The binder in this run covered a surface of small ribosomal subunit protein uS10c made of a short helix, the loop after it and the final strand, together with the start of the chain. Hydrophobic side chains ran between helix and strand, with charged ones at the edges. The binder was an 89-residue minibinder that met this surface with its second and third helices.

Target sequence: MKIRLQIKAYDYRLMNQVCDKICSIVTLTNANLKGPVPLPTRRKIYCVLRSPHVNKDAREHFEIKTYKRLIDIQNSSLQTIDSLKQLNLPAGIDLCVNFI

Starting binder sequence: GFERILEEGEEMVEEIEEVLEENPGDDSENIKLLKMIIKLVLETMALILDKEQSPIQKRYYASLLGVLIKEGKVVIREFREEKANELHN

The predicted pose of the binder on its target:
């Protein structure tokens, strides 16, 4: 069976760690891995006031980046799914699996 | 929530159980796959219902459950096609 993993993270180092774990799982279960393919980074900008009673010109802006990657697993087995089920996601990782 | 995917999981469990009950002693490859699929569906549903799992982890398990349900439908269809061919041959 063919499955697609979509991985979102706000830390590129954490993203790389999860991708490495997924690659190990795929190799151990004799499936074929395609990717990881980087997808466009999502950026959100937040505007906050430093103090509710201070000059509005003292506003601060901060940016949150969401990194996205896509991995396709070819020739996956039910053993591949069982191993992926046992994978614990660290905080800040969003992983979605789809049948293709 | 997860109510819809859990209902689909329960329906898949019931359908697989029905196939297994109708074909006792069958050791075909598709029956072996269905036995593994029902086990994984039940385990994944239990993880979704676990109060200690974070919402993000539950979404991940729900996506895995979706894959298992779709594979279950494929294997059931293949098994039924094999049985239909046996009756005509």
């Amino acid at each position: 069976m063919k499955i697609r993993l979509q991985i979102k993270a706000y830390d590129y180092r954490l993203m790389n760690q999860v991708c490495d774990k997924i690659c190990s799982i795929v190799t151990l279960t004799n499936a074929n891995l395609k990717g990881p393919v980087p997808l466009p980074t999502r950026r959100k900008i937040y505007c906050v006031l430093r103090s509710p009673h201070v000059n509005k010109d003292a506003r601060e802006h901060f940016e949150i980046k969401t990194y996205k990657r896509l991995i396709d697993i070819q020739n996956s087995s039910l053993q591949t799914i069982d191993s992926l089920k046992q994978l614990n996601l660290p905080a800040g990782i969003d992983l979605c699996v789809n049948f293709i | 929530g997860f109510e819809r995917i859990l209902e689909e999981g329960e329906e898949m469990v019931e359908e697989i159980e029905e196939v297994l009950e109708e074909n006792p002693g069958d050791d075909s490859e598709n029956i072996k796959l269905l036995k593994m699929i029902i086990k994984l569906v039940l385990e994944t549903m239990a993880l979704i219902l676990d109060k200690e799992q974070s919402p993000i982890q539950k979404r991940y398990y729900a996506s895995l459950l979706g894959v298992l349900i779709k594979e279950g439908k494929v294997v059931i269809r293949e098994f039924r096609e094999e049985k239909a061919n046996e009756l005509h041959n």

All structures and binding outcomes here rest on computed models of the interface, with nothing measured.

At the start, binder helix 2 lay along the target helix, from L78 to K85. Helix 3 reached the target's loop at L87 and L89 and followed its strand from D94 to F99. Every mutation below is in the binder, and each step was made on the running best and compared with it.

## Step 1

T44->E, Y61->Q and L68->Y together decreased predicted affinity sharply. T44 had grazed target K85, Y61 had rested against it, and L68 had covered target I81. The variant could not be placed reliably, so its new contacts were unknown. More polar groups over the target helix may have been unwelcome.

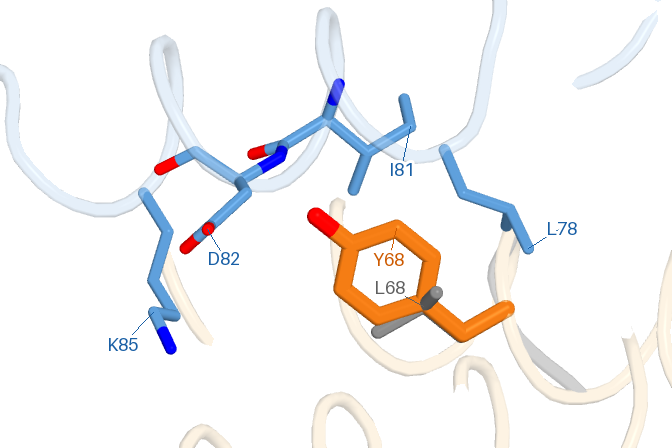
L68->Y laid onto the earlier pose near target L78, I81, D82 and K85, with the old side chain gray, the new one orange and target residues blue. Dashes in these pictures mark polar contacts in a single prediction; a bond that most other predictions lack is treated as absent in the text.

## Step 2

With L40->I, E43->Q and Y60->R, predicted affinity decreased steeply, and the model found no dependable pose. L40 had touched target L78 and D82, and E43 had formed a salt bridge with K85. Y60 had lain among target L84, L89, L95 and V97, a hydrophobic setting that arginine would probably suit poorly.

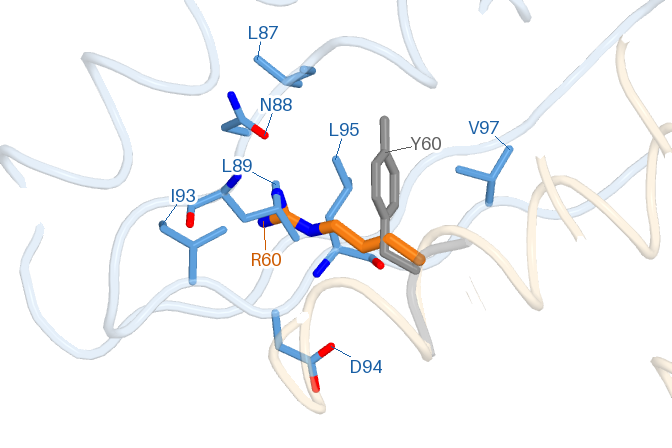
Y60->R laid onto the earlier pose near target L89, D94, L95 and V97.

## Step 3

L40->H, Y61->D and S63->I brought a large decrease in predicted affinity. S63 had sat against target C96 and V97, hydrogen-bonding to the V97 backbone, and isoleucine is bulkier and has no hydroxyl. The other mutations put polar groups where leucine and tyrosine had met the target helix. With the pose uncertain, none could be singled out.

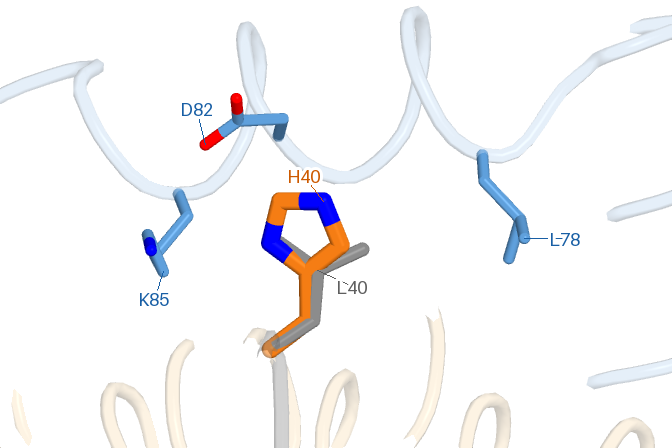
L40->H laid onto the earlier pose beside target L78, D82 and K85.

## Step 4

Predicted affinity decreased greatly after I37->M, E43->Q and Q57->M, and no convincing complex emerged. I37 had contacted target L78, while Q57 had hydrogen-bonded to the backbone of L87 and L89. Methionine cannot replace those amide bonds, and glutamine at 43 lacks the charge that paired with target K85.

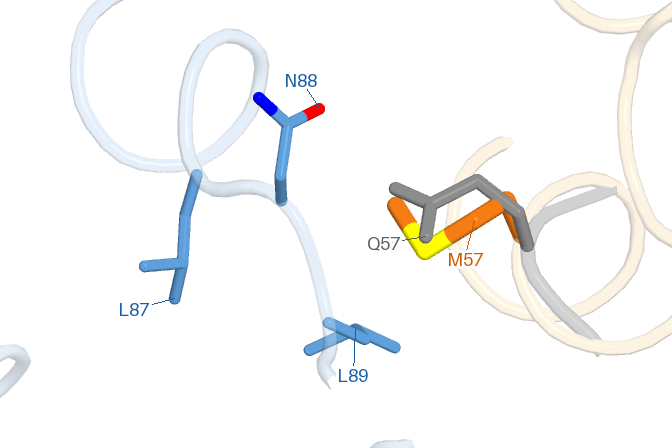
Q57->M laid onto the earlier pose near target L87, N88 and L89.

## Step 5

Y60->M and K70->M decreased predicted affinity. M70 touched target F99 as the lysine had. M60 kept target L89 and L95 but lost L84, V97 and the tyrosine's hydrogen bond to the L84 backbone. The visible losses were at position 60, although that did not establish them as the cause.

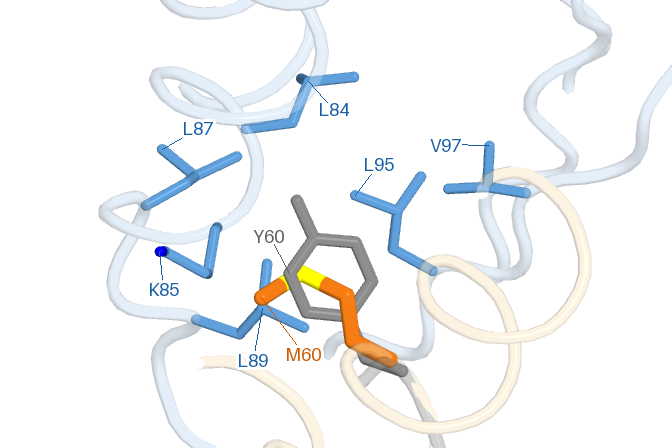
Y60->M among target L84, L89, L95 and V97.

## Step 6

After T44->W, Y61->D and K70->I, predicted affinity decreased heavily. Positions 44 and 61 had both faced target K85, and K70 had met F99. No trustworthy pose remained. Tryptophan may have crowded the target helix, or aspartate may have been too short to replace the tyrosine's contact.

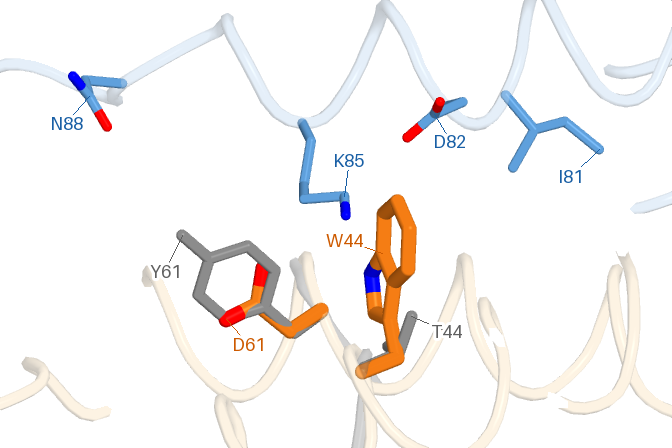
T44->W and Y61->D near target I81, D82, K85 and N88.

## Step 7

M36->W, E43->D and E71->F produced a steep decrease in predicted affinity and left the binder's placement uncertain. M36 had covered target L78 and Q79, and E71 had touched M1. Both became large aromatics, while the acid facing target K85 was shortened, so either added bulk or reduced reach could have contributed.

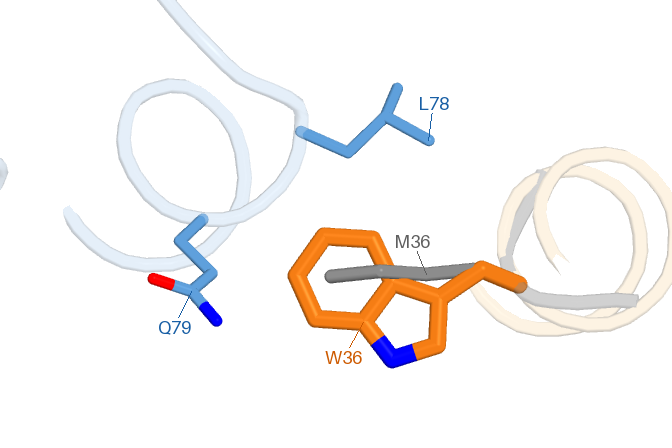
M36->W laid onto the earlier pose beside target L78 and Q79.

## Step 8

With I56->A, Y60->L and Y61->H, predicted affinity increased, and this variant became the running best. H61 stayed against target K85 and added a hydrogen bond to its backbone, while binder L64 gained contact with target I81. A56, like the isoleucine, only skimmed target L89, I93 and D94.

L60 kept target L89 and L95 and gave up the same contacts as methionine in step 5, so those losses alone could not explain that decrease. A closer fit along the target helix may have helped here, but no mutation was isolated.

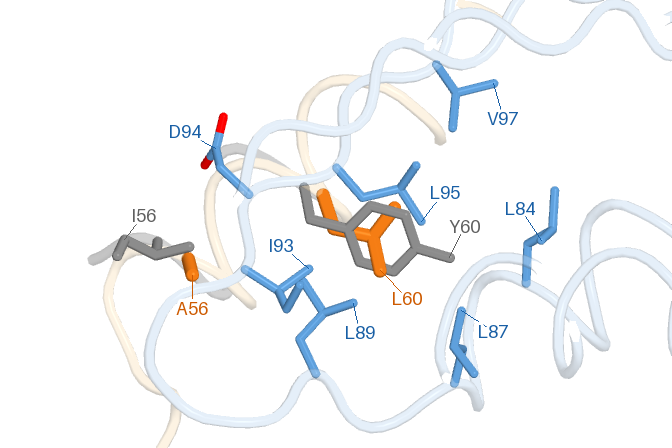
Y60->L and I56->A near target L84, L89, I93, D94 and L95.

## Step 9

P24->E, Q53->V and K70->E left predicted affinity about unchanged, and the running best stayed. The loop positions 24 and 53 had no lasting target contact before or after. E70 still touched target F99, suggesting that this contact did not depend on charge. Binder H61 lost its hydrogen bond to the target K85 backbone without evident cost.

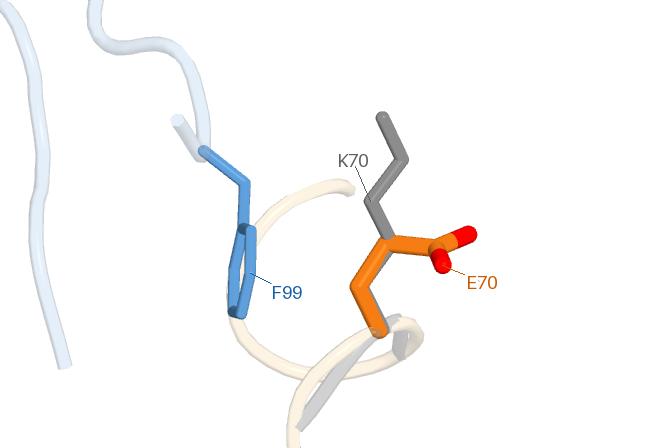
K70->E beside target F99.

## Step 10

Predicted affinity decreased with M36->Q and E43->D. Q36 retained target L78 but lost Q79. D43 kept the salt bridge to target K85 and no longer sat close to the like charge of D82, which should have been favorable. The contacts therefore gave no clear explanation, though the shorter acid may have reached the lysine less comfortably.

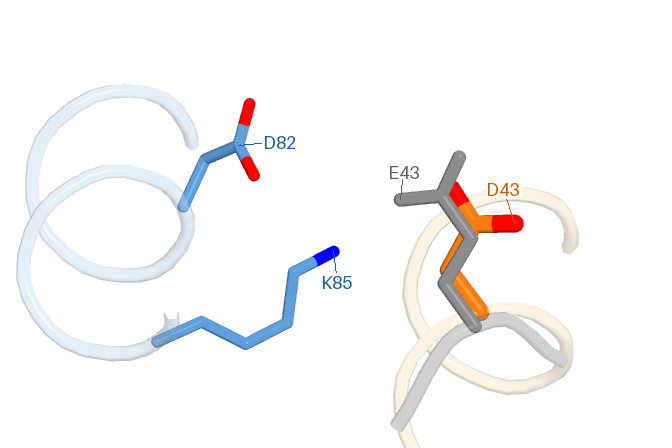
E43->D near target D82 and K85.

## Step 11

M36->I, L47->W and E71->Q led to a large decrease in predicted affinity. I36 held target L78 but not Q79, and Q71 still met M1. Whereas L47 had rested against target K85, the tryptophan made no stable contact. Losing that cover over the lysine's hydrocarbon stem was a plausible contributor.

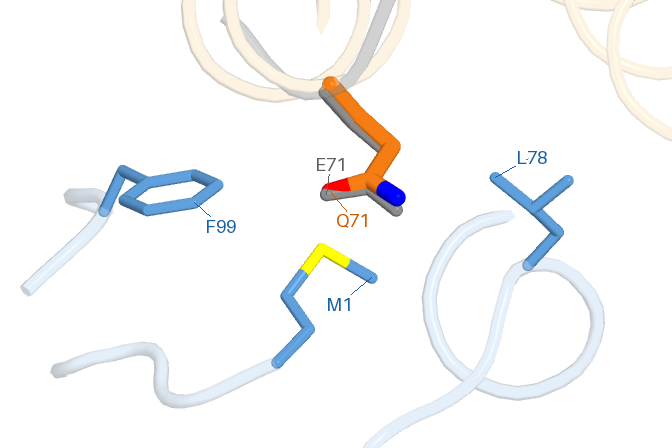
E71->Q near target M1, L78 and F99.

## Step 12

Under L40->Y, Q57->I and S63->L, predicted affinity decreased sharply, with no reliable arrangement of the two chains. The mutations removed the side chains suited to hydrogen-bonding with the target backbone at L87, L89 and V97. They also put a large ring where leucine had fitted against target L78 and D82.

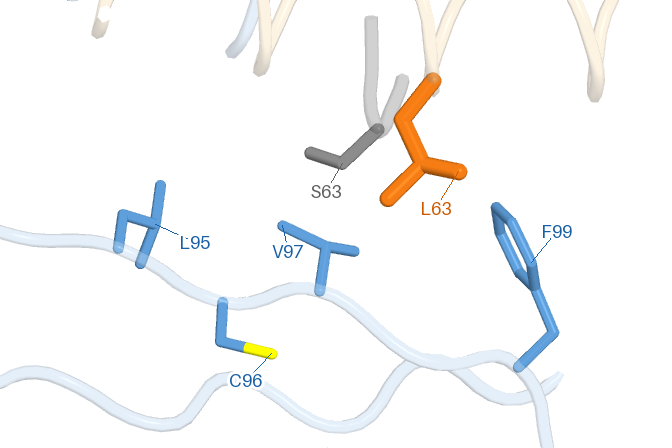
S63->L near target L95, C96, V97 and F99.

## Step 13

I37->K and E43->Q decreased predicted affinity greatly, and the pose became doubtful. A charge replaced the hydrophobic contact with target L78, and a neutral amide replaced the partner of K85. Glutamine would also have eased repulsion from target D82, but any such benefit was evidently outweighed.

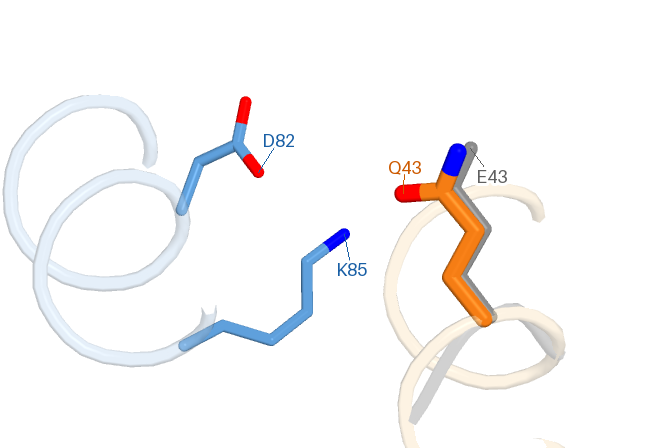
E43->Q laid onto the earlier pose near target D82 and K85.

## Step 14

Predicted affinity held about level with L33->Y and M36->F, which were not carried forward. Y33 settled against target L78, which the leucine had only brushed, and F36 preserved the methionine's contacts with L78 and Q79. This end of the interface seemed to have room for rings without rewarding them.

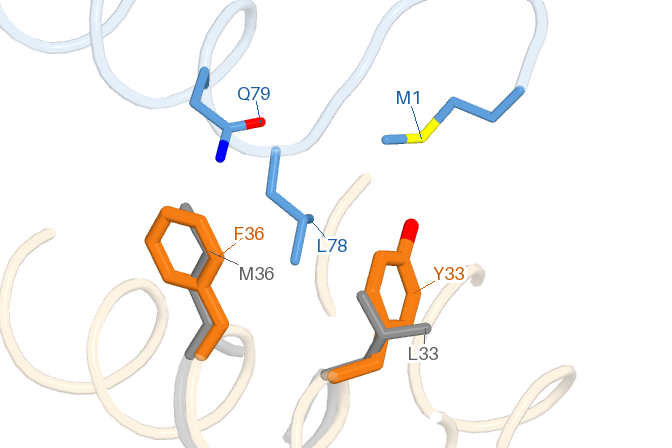
M36->F and L33->Y near target M1, L78 and Q79.

## Step 15

E43->K and S63->A gave a steep decrease in predicted affinity and no credible pose. Lysine put a positive charge opposite target K85, where the salt bridge had been. Alanine removed the hydroxyl beside the target V97 backbone. Since it added no bulk, crowding could not account for every decrease involving position 63.

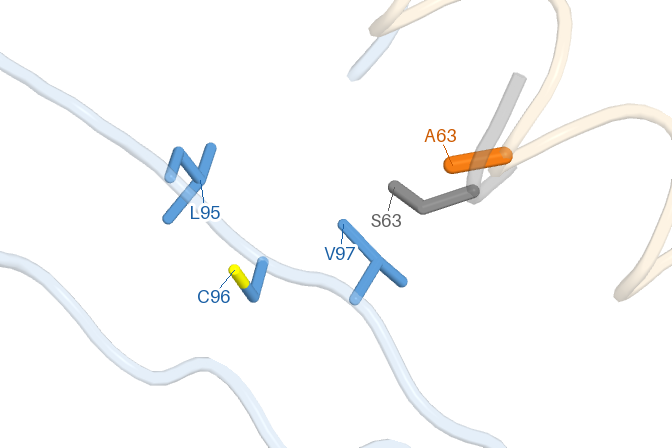
S63->A beside target L95, C96 and V97.

## Step 16

M36->E and T44->L increased predicted affinity, giving a new running best. L44 lay against target K85, which threonine had hardly reached. E36 kept target L78 and lost Q79, as glutamine and isoleucine had, so that loss was compatible with either outcome. Added hydrophobic cover on the lysine's stem was the likelier benefit, although the two mutations were not tested apart.

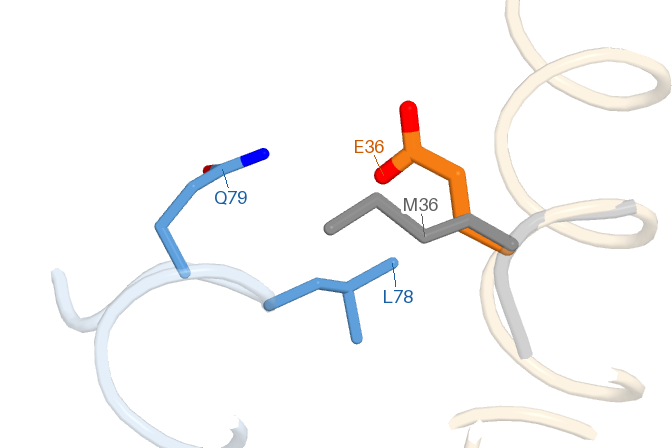
M36->E beside target L78 and Q79.

## Step 17

A large decrease in predicted affinity followed L44->Q and Q57->Y, and the binder could no longer be placed with confidence. A polar side chain replaced the leucine against target K85. Tyrosine can form hydrogen bonds, but its long, rigid ring probably could not reproduce glutamine's bonds to the target backbone at L87 and L89.

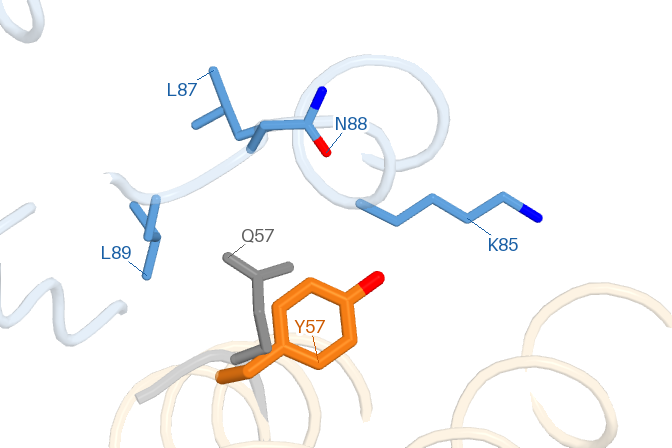
Q57->Y near target K85, L87, N88 and L89.

## Step 18

With L60->Y, E71->Y and K83->L, predicted affinity was essentially unchanged, so the running best stood. Y60 regained target L84 and V97 and the hydrogen bond to the L84 backbone. Y71 reached target L78 and F99 as well as M1, while position 83 stayed away from the interface. Binder Q57 lost its side-on contact with target L89. The broader coverage brought no net gain, suggesting that either leucine or tyrosine could serve at 60.

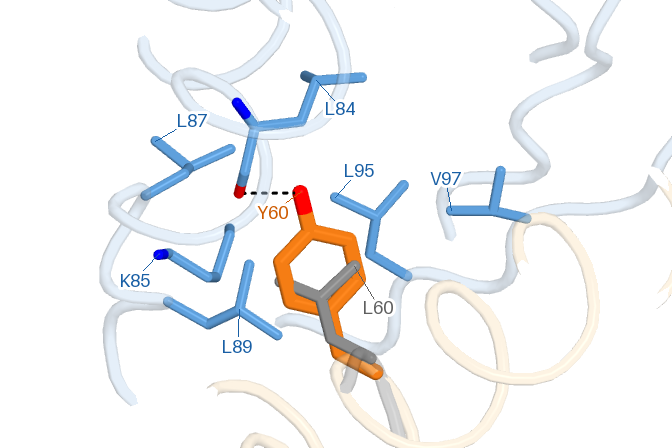
L60->Y among target L84, L89, L95 and V97.

## Step 19

Q57->L and V74->W decreased predicted affinity sharply, leaving no well-defined complex. V74 had made no regular target contact, whereas Q57 had bonded to the target backbone at L87 and L89. Losing those bonds was the more direct explanation, though tryptophan could have disturbed the binder itself.

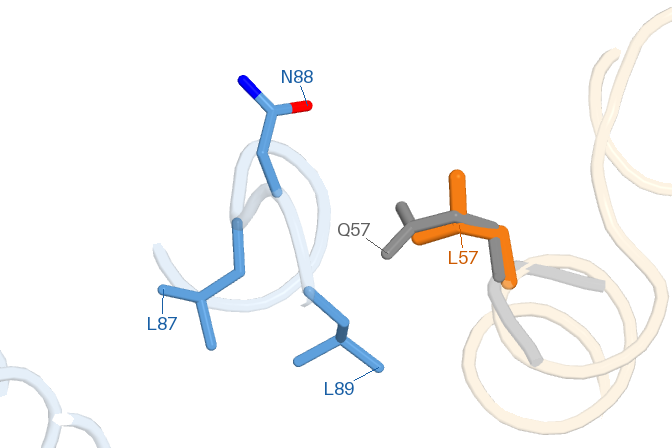
Q57->L near target L87, N88 and L89.

## The resulting design

The overall best was the design from step 16, carrying M36->E, T44->L, I56->A, Y60->L and Y61->H. Its predicted affinity was far higher than that of the start, and its interface was modelled with confidence.

Final binder sequence: GFERILEEGEEMVEEIEEVLEENPGDDSENIKLLKEIIKLVLELMALILDKEQSPAQKRLHASLLGVLIKEGKVVIREFREEKANELHN

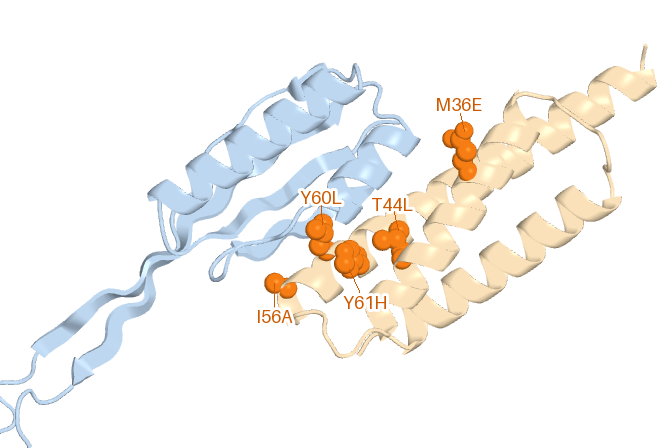
The final complex, with the target pale blue, the binder pale orange and side chains that differ from the start as orange spheres.

## What this target wants

The predictions favored surrounding target K85 with binder E43 for its charge, L44 and L47 for its stem, and H61 alongside. They also favored glutamine at binder position 57 for the target loop's backbone, and a small hydroxyl at 63 for the backbone of target V97. Every variant that replaced binder L40, E43, Q57 or S63 decreased predicted affinity, though always in company with other mutations.

Hydrophobic binder side chains carried much of the remaining interface: I37 and L40 on target L78, leucine or tyrosine at 60 on L89 and L95, L64 and L68 on I81, and V67 along the strand. Binder L64, V67 and R59, which paired with target D94, were never varied. Positions 36, 70 and 71 accepted quite different side chains.

The models argued against shortening, neutralizing or reversing the charge of binder E43, replacing Q57 or S63 with hydrophobic residues, placing tryptophan beside target K85, or putting a positive charge at binder position 37 or 60. Extra aromatic contact around target L78 and F99 brought no predicted gain.